# Designing a Minibinder for a GntR-Type Regulator Domain

A protein surface that is greasy in the middle and charged at its edges poses a mixed problem. Leucines, isoleucines and aromatic rings reward a binder that covers them with nonpolar side chains of the right size. The acidic and basic residues around them ask for partners of suitable charge or polarity. A side chain that suits one patch can be wrong a single helical turn away.

The target here is an HTH gntR-type domain-containing protein from Staphylococcaceae, a member of a family of bacterial transcription regulators that bind DNA. The binder is a 91-residue minibinder that meets it with three helices. Every structure and every verdict on binding below came from computation, and none has been tested at the bench.

The target sequence: MEERTGLEHIVEQIHNLVEAENIQVGEKLPSERYLKDKLNVSRQSVREALRALELLGIIYVRRGEGTFLADIDNHQLFQLIGKYLIRTKRQQDEIIEIKEMIENHVRAKHGDRDMSVYDDDNQILKKIHVLLDKYSRAFNS

The starting binder: DEIAEQIQQYLSDKIKLFEKLADDADDDDDDDNEENKRFYERLANQATQIERLFNRRVDNDDDDDDDDVGALNLLLQVDQFLDDLYSFFRQ

Computed backbone of the complex, before any changes:
Amino acid sequence: MEERTGLEHIVEQIHNLVEAENIQVGEKLPSERYLKDKLNVSRQSVREALRALELLGIIYVRRGEGTFLADIDNHQLFQLIGKYLIRTKRQQDEIIEIKEMIENHVRAKHGDRDMSVYDDDNQILKKIHVLLDKYSRAFNS
Amino acid sequence: DEIAEQIQQYLSDKIKLFEKLADDADDDDDDDNEENKRFYERLANQATQIERLFNRRVDNDDDDDDDDVGALNLLLQVDQFLDDLYSFFRQ
């Protein structure tokens, strides 16, 4: 007996399976056949759910290798918007200047240049630094 | 330009997908489905807001008085949107 299950429910079931099987970012998802059998739904329903997850940017497909769990830091939207908004040399230099100001502030607090151990109670400053670092790397690639 | 069109198409596709996912959740009046419906509606609203802000910047692109604070605000909203999206798939 095949039950017609909504797209959202199948997406949720795939998410639960990824969590239950401890699939990490960059690791391969189970096959469509495995998902079909495990979730007891039609193969077409699995394909539709996987296409939705791909459009969301939660998974990605490597041709000939399979389907993989995506890293949020490499998300296409973030990279495209960053490239569009921060195009001039002036804007790039301003991003780097602010990033360096934050790093100098952290160094003054800890007395060293230990950026690998970023121990600052200021959560907003930490989030801003992470964002600026991501965009500065996007310029320079 | 080409990058702006890619961003606009991406956002349009995501908004349609979130709206469909919210509609699917609404067909099953269950407490868990109610939470999922609100989640997908929030994502659709966030993506729509990002689309509006981005389109305003595209429309004003040849203006010398660029709002660099507004650009950073848009990037922060994108980052928050992606964090919320992936919170469903994180531990």

The binder's first helix ran along target residues from Leu7 and Glu8 through Leu55 and Leu56 to Leu77 and Tyr84. Its second helix made a few contacts near Glu8, Tyr84 and Leu85. Its third covered a broad stretch that included Phe78, Ile81, Leu131 and His15. Each round below altered the working design, meaning the best version so far.

## Asp24 to Glu

Asp24 sat late in the binder's first helix, where it made only slight contact with the target's Leu7 and Glu8. This round lengthened it to Glu, keeping the negative charge. Predicted binding strength for the Glu24 variant seemed level with that of the working design, which stayed as it was. In the model, Glu24 hydrogen-bonded to the backbone of Leu7 and Glu8 and packed against Leu7. The nearby negative charge of Glu8 may have offset some of the value of those contacts.

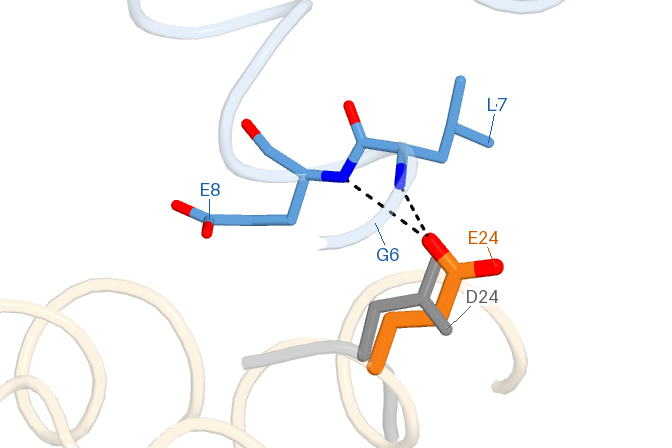
Asp24 to Glu on the binder, with target residues Gly6, Leu7 and Glu8; the old side chain is gray, the new one orange and the target blue. The close-ups each come from a single predicted structure, whose polar contacts are dashed; the description keeps to bonds found in a majority of the models.

## Val78 to Phe

Val78, in the third helix, packed against the target's Leu77, Phe78 and Ile81. The change put a much larger aromatic side chain in its place. With Phe78 on the binder, binding to the target was predicted to be poorer, so valine stayed. The model gave no reliable placement for the variant, and its new contacts can't be described. The likeliest reason is size: a phenylalanine may simply be too big for this spot.

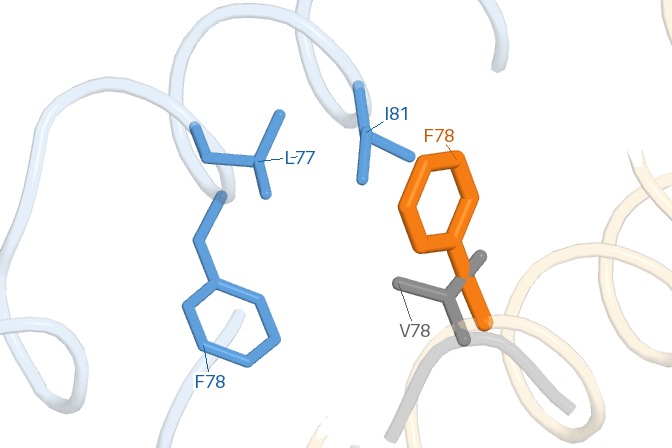
Val78 to Phe on the binder, with target residues Leu77, Phe78 and Ile81.

## Asp68 to Glu

Asp68, at the start of the third helix, lay close to the target's Glu94, so two negative charges faced each other. The change to Glu kept the charge and added length. It was predicted to yield a binder equivalent to the working design, which was left unchanged. Glu68 made only a glancing contact with the target's Gln91, and a backbone hydrogen bond from the binder's Phe89 to His15 disappeared. A longer acid probably did little to ease an acidic neighborhood.

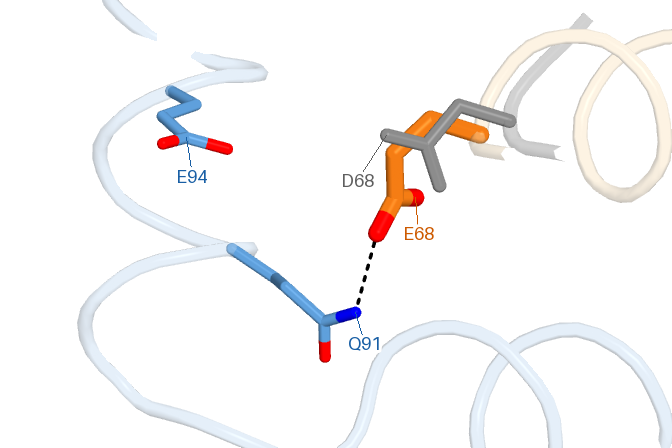
Asp68 to Glu on the binder, with target residues Gln91 and Glu94.

## Asp68 to Thr

The same position, still Asp68 beside the target's Glu94, was changed to Thr, which is polar but uncharged. With this change the target was predicted to be held more tightly, and Thr68 was carried forward. Thr68 hydrogen-bonded to Glu94. Nearby, the binder's Asp65 gained a salt bridge with Arg87 and a backbone hydrogen bond to Gln91. Removing a like charge while keeping a polar group is the probable benefit.

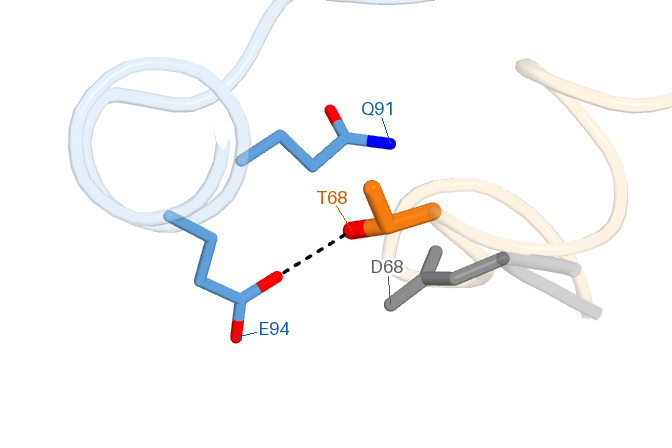
Asp68 to Thr on the binder, with target residues Gln91 and Glu94.

## Asp1 to Phe, Leu21 to Val, Phe54 to Tyr

Three changes came together. Asp1, at the binder's first position, made slight contact with the target's Tyr84. Leu21, in the first helix, packed on Leu7 and Glu8. Phe54, in the second, packed on Tyr84. The interaction made by the triple variant was predicted to lose a great deal of strength against the working design, and all three changes were dropped. No dependable pose came out of the model, so the contacts offer no explanation, and the loss can't be assigned to any one of the three.

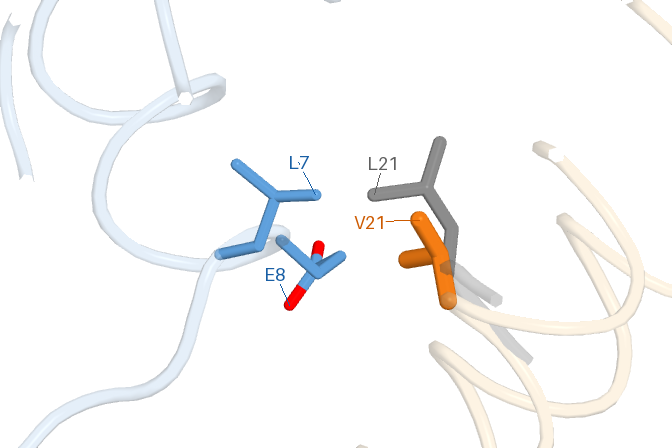
Leu21 to Val on the binder, laid onto the earlier design's pose, with target residues Leu7 and Glu8.

## Phe18 to Trp

Phe18, in the first helix, packed on the target's Leu56. The change swapped one aromatic side chain for a larger one. Predicted binding strength for the Trp18 variant seemed lower than for the working design, which kept its phenylalanine. The variant's position on the target was too uncertain to read contacts from. Since both side chains are aromatic and largely nonpolar, the extra bulk of tryptophan is the likelier problem.

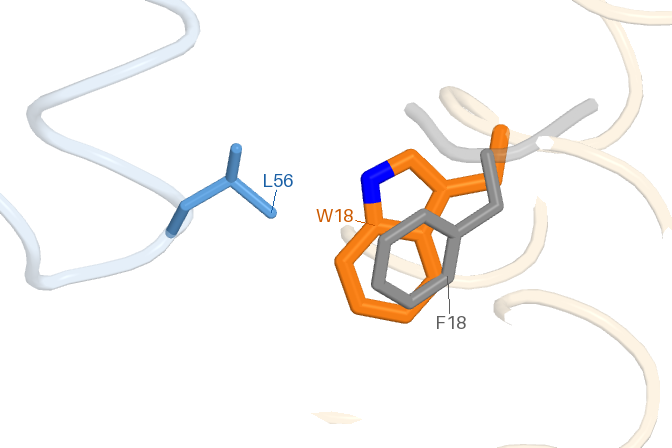
Phe18 to Trp on the binder, laid onto the earlier design's pose, with target residue Leu56.

## Leu21 to Ala, Phe89 to Tyr

Leu21 packed on the target's Leu7 and Glu8, while Phe89, near the end of the third helix, packed on His15, Leu53 and Ile58. This round shortened the first and added a hydroxyl to the second. With both changes made, predicted binding was comparable, and neither was kept. Ala21 had only a faint contact with Leu55. Tyr89 held the old contacts and added Val11. Around them, the binder's Leu17 lost its packing on Ala52 and Leu56, while Phe18 and Tyr40 gained contact with Leu55. Tyrosine's retained ring probably explains why position 89 kept its contacts.

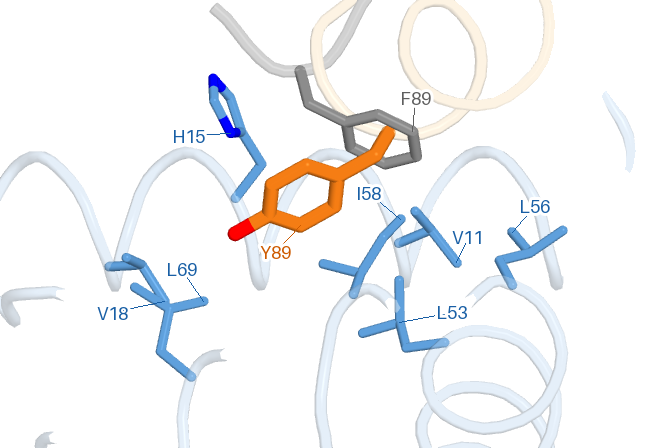
Phe89 to Tyr on the binder, with target residues Val11, His15, Val18, Leu53, Leu56, Ile58 and Leu69.

## Tyr86 to Phe

Tyr86, in the third helix, packed on the target's Ile58 and Ile72. The change removed its hydroxyl and left the ring. It was predicted to give a binder equivalent to the working design, and tyrosine stayed. Phe86 still packed on Ile58 and Ile72 and also reached His75, while Asp65 lost its backbone hydrogen bond to Gln91. The ring seems to matter more here than the hydroxyl.

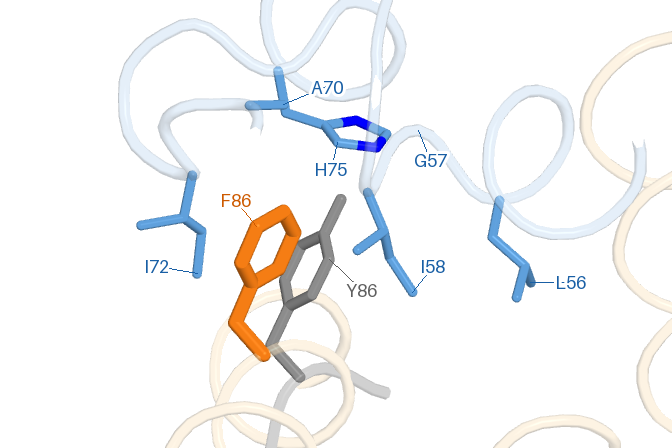
Tyr86 to Phe on the binder, with target residues Leu56, Gly57, Ile58, Ala70, Ile72 and His75.

## Leu11 to Arg

Leu11, in the first helix, packed on the target's Leu77. The change replaced a nonpolar side chain with a long, positively charged one. With Arg11 the target was predicted to be held far more weakly, and leucine remained. No trustworthy pose was available to show where the arginine went. A charge set against a nonpolar leucine is the probable cause.

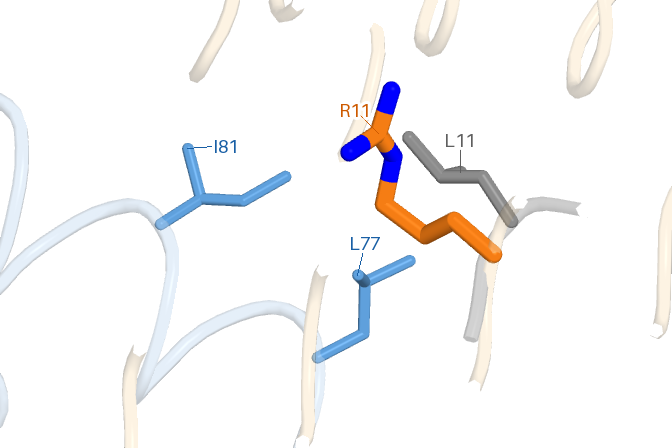
Leu11 to Arg on the binder, laid onto the earlier design's pose, with target residues Leu77 and Ile81.

## Ile3 to Glu, Lys14 to Ile

Both changes fell in the first helix. Ile3 packed on the target's Tyr84. Lys14 hydrogen-bonded to the backbone of Leu55 and packed on Leu55 and Leu56. The interaction made by the double variant was predicted to gain a great deal of strength over the working design, and both changes were carried forward. Glu3 still packed on Tyr84. Ile14 made light contact with Leu55, Leu56 and Leu77, and the binder's Tyr10 now hydrogen-bonded to the backbone of Leu55. Asp1 also gained a hydrogen bond to Tyr84. A nonpolar side chain plausibly suits the leucines near position 14 better than a charged one, but the two changes were never separated.

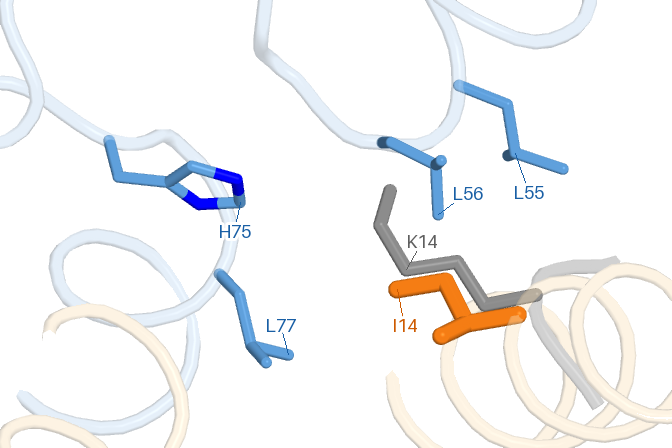
Lys14 to Ile on the binder, with target residues Leu55, Leu56, His75 and Leu77.

## Lys20 to Trp, Leu75 to Ser, Leu85 to Val

Lys20, in the first helix, packed on the target's Leu7. In the third, Leu75 packed on Phe78, Ile81, Gly82, Ile86 and Tyr135, and Leu85 on Leu56 and Ile58. Predicted binding strength for the triple variant seemed far lower than for the working design, which stayed in place. Trp20 still packed on Leu7. Ser75 hydrogen-bonded to Tyr135 and packed on it and Leu131, but lost the rest of leucine's contacts. Val85 only grazed Ile58. The loss of nonpolar surface at 75 and 85 may have contributed, though the round can't divide the blame.

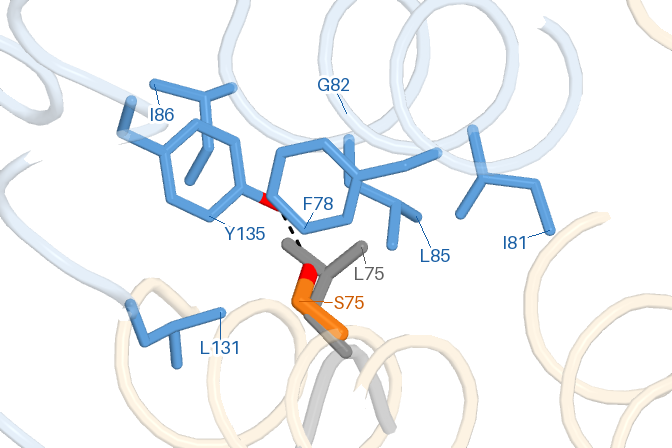
Leu75 to Ser on the binder, with target residues Phe78, Ile81, Gly82, Leu85, Ile86, Leu131 and Tyr135.

## Leu17 to Met, Asp24 to Val, Leu75 to Val

Leu17, in the first helix, packed on the target's Ala52, Leu55 and Leu56. Asp24 now hydrogen-bonded to the backbone of Leu7 and Glu8, and Leu75 again covered Phe78, Ile81, Gly82, Ile86 and Tyr135. With all three changed, binding was predicted to be poorer, and none was kept. Met17 held its contacts and added Leu7. Val24 lost the side-chain hydrogen bonds, though its backbone made one to Arg4. Val75 touched only Leu131 and Tyr135. The smaller side chain at 75 is one possible reason among the three changes.

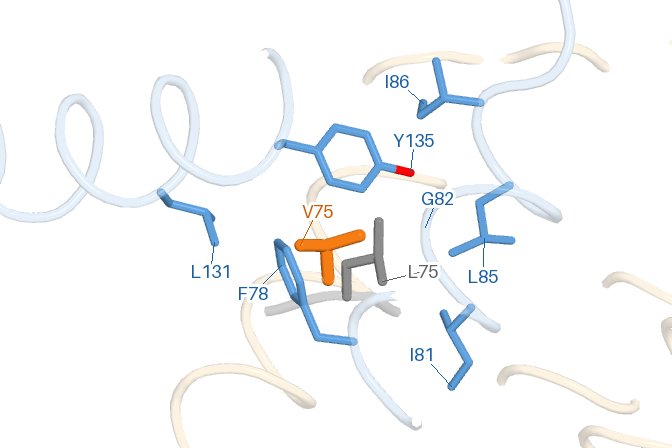
Leu75 to Val on the binder, with target residues Phe78, Ile81, Gly82, Leu85, Ile86, Leu131 and Tyr135.

## Asp1 to Trp, Thr68 to Gln

Asp1 hydrogen-bonded to the target's Tyr84 and packed on it, and Thr68 hydrogen-bonded to Glu94. This pair of changes was predicted to yield a looser binder, so Asp1 and Thr68 stayed. Trp1 found no lasting contact. Gln68 turned its attention to Gln91, bonding to both its side chain and its backbone, and gave up the hydrogen bond to Glu94. The binder's Glu3 also stopped packing on Tyr84. Losing the polar contact at position 1 may have hurt, but the two changes can't be told apart.

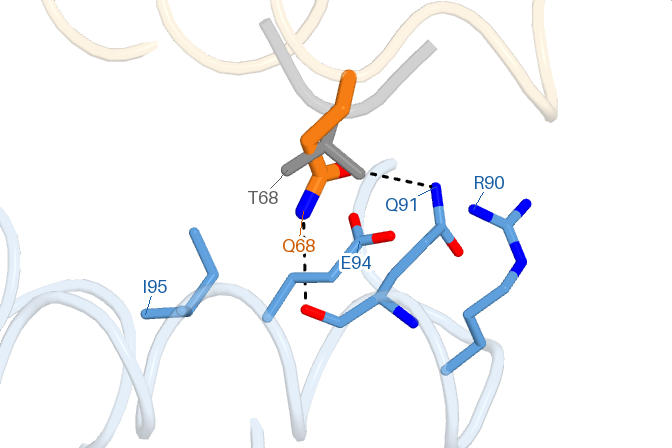
Thr68 to Gln on the binder, with target residues Arg90, Gln91, Glu94 and Ile95.

## Tyr86 to Lys, Gln91 to Asn

Tyr86 packed on the target's Ile72, and Gln91, the binder's last residue, had slight contact with His15 and Glu19. With both changed, the target was predicted to be held equally tightly, and the working design was retained. Lys86 still packed on Ile72 and formed a salt bridge with Asp73. Asn91 made no steady contact. The opposite charges of Lys86 and Asp73 may have made up for the lost aromatic ring.

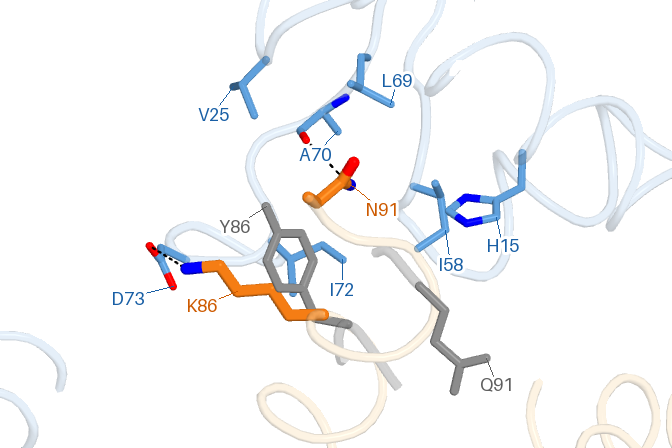
Tyr86 to Lys and Gln91 to Asn on the binder, with target residues His15, Val25, Ile58, Leu69, Ala70, Ile72 and Asp73.

## Asn33 to Ala, Asp79 to Ser

Asn33, in the second helix, lightly touched the target's Glu8 and Glu12. Asp79, in the third, packed on Phe78 and Leu131 and formed a salt bridge with Lys134. The interaction made by the double variant was predicted to keep the strength of the working design, which went on unchanged. Ala33 made no steady contact, and Ser79 only brushed Phe78 and Leu131. Elsewhere, Tyr10 gained a hydrogen bond to His75 while Asp1 lost its bond to Tyr84. The salt bridge to Lys134 may therefore have counted for little in the prediction.

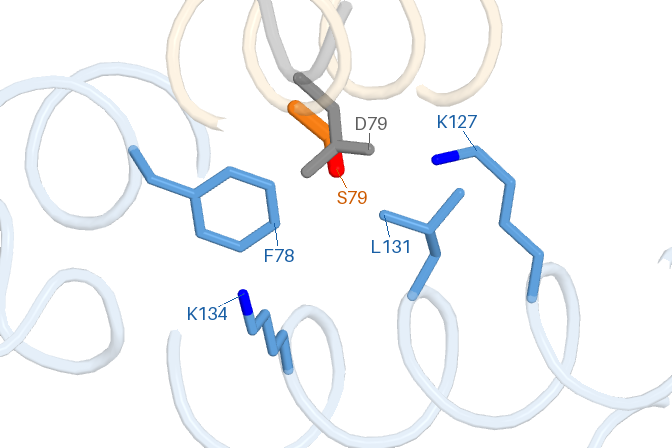
Asp79 to Ser on the binder, with target residues Phe78, Lys127, Leu131 and Lys134.

## Ala4 to Met, Asn36 to Tyr, Phe54 to Ala

Ala4, in the first helix, and Phe54, in the second, both packed on the target's Tyr84, while Asn36 hydrogen-bonded to Glu8. Predicted binding strength for the triple variant seemed lower than for the working design, and the three changes were set aside. Met4 still packed on Tyr84. Tyr36 shifted to Glu12, and Ala54 reached nothing steadily. Asp1 also lost its hydrogen bond to Tyr84. Alanine's small size probably explains the missing contact at 54, but the overall loss belongs to the set.

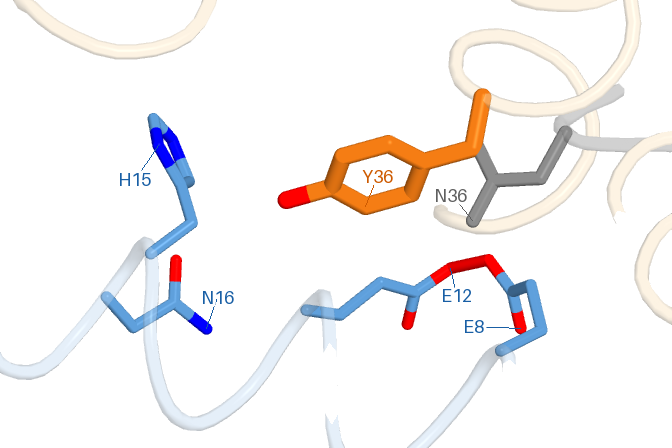
Asn36 to Tyr on the binder, with target residues Glu8, Glu12, His15 and Asn16.

## Glu2 to Pro, Asn36 to Asp

Glu2, near the start of the first helix, had no steady target contact, and Asn36 again hydrogen-bonded to Glu8. With both changes made, binding was predicted to be comparable, so neither was adopted. Pro2 also touched nothing steadily. Asp36 packed on Glu8 but brought a like charge close to both Glu8 and Glu12, and Asp24 lost its contacts with Glu8. Those contacts would suggest a penalty, and they don't explain why none was predicted.

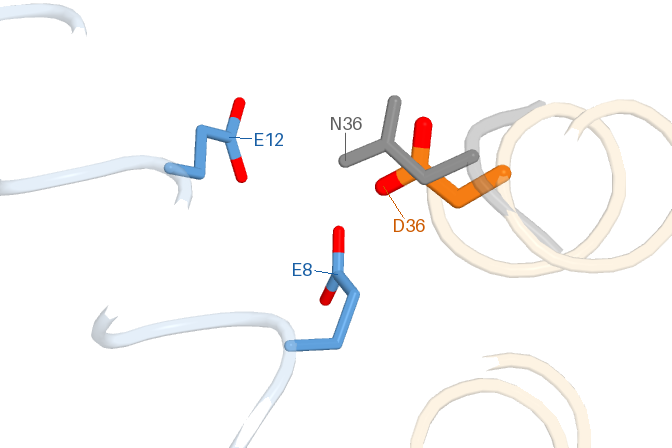
Asn36 to Asp on the binder, with target residues Glu8 and Glu12.

## Leu76 to Met, Asp79 to Met, Phe88 to His

All three changes were in the third helix. Leu76 packed on the target's Leu131. Asp79 packed on Phe78 and Leu131 and bridged to Lys134. Phe88 made slight contact with His15. Together the changes were predicted to yield a tighter binder, and all three were carried forward. Met76 packed on Lys127, Ile128 and Leu131, and Met79 on Val130, Leu131 and Lys134. His88 hydrogen-bonded to Glu12, and its backbone to His15. The longer, nonpolar methionines and the polar histidine plausibly suit their neighbors, but their shares can't be separated.

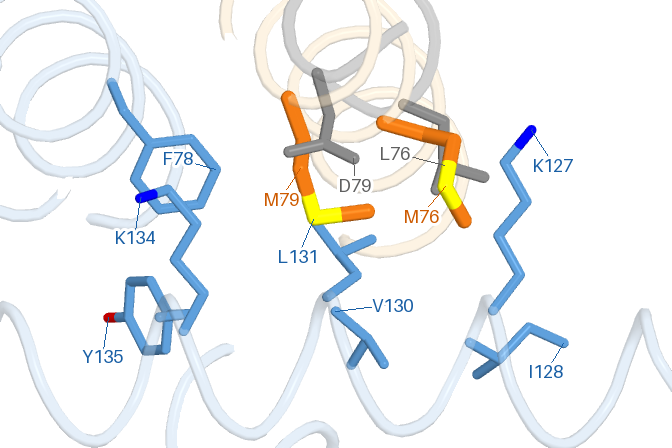
Leu76 to Met and Asp79 to Met on the binder, with target residues Phe78, Lys127, Ile128, Val130, Leu131, Lys134 and Tyr135.

## The best design

The version that emerged from that round was the best overall, and its predicted binding was far better than the starting design's. It differs from the start by Ile3 to Glu, Lys14 to Ile, Asp68 to Thr, Leu76 to Met, Asp79 to Met and Phe88 to His.

The best binder: DEEAEQIQQYLSDIIKLFEKLADDADDDDDDDNEENKRFYERLANQATQIERLFNRRVDNDDDDDDDTVGALNLLMQVMQFLDDLYSHFRQ

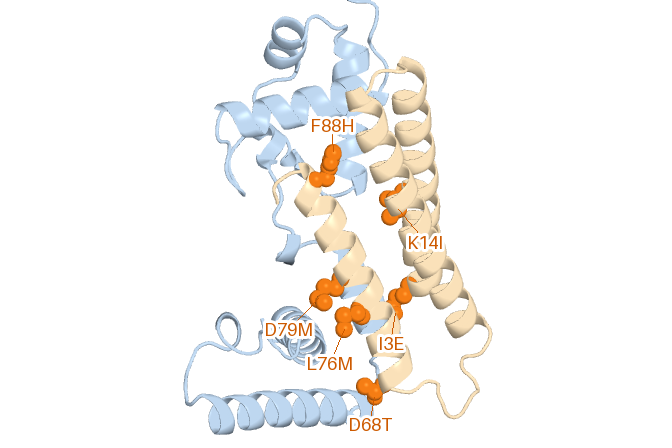
The whole final complex, with the target in pale blue, the binder in pale orange and the side chains that differ from the start as orange spheres.

## What this target wants from a binder

The predictions favor a nonpolar core of carefully judged size. On the first helix, Leu11, Ile14, Leu17 and Phe18 cover the target's Leu55, Leu56 and Leu77. Arginine at 11 was strongly disfavored, and tryptophan at 18 was disfavored too. Ile14 arrived in a strongly favored pair, so its own share is unknown. On the third helix, Leu75 and Val78 sit over Phe78 and its neighbors. Phenylalanine at 78 was disfavored, and both smaller replacements at 75 appeared in sets that lost ground, which supports leucine there without proving it.

Around Leu131, the predictions favor Met76 and Met79, with the caution that they came together with His88. At position 86 the requirement looks loose, since phenylalanine alone, or lysine paired with a change at 91, left predicted binding level.

Near the target's acidic residues, uncharged polar groups look useful. Threonine at 68 is the clearest case, because it was tested alone beside Glu94 and did better than either acid. His88 beside Glu12 fits the same idea, less certainly. Still, a like charge wasn't always penalized, as Asp36 showed in its pair. What the predictions most clearly advise against is a charge at Leu11 and extra bulk at Phe18 or Val78.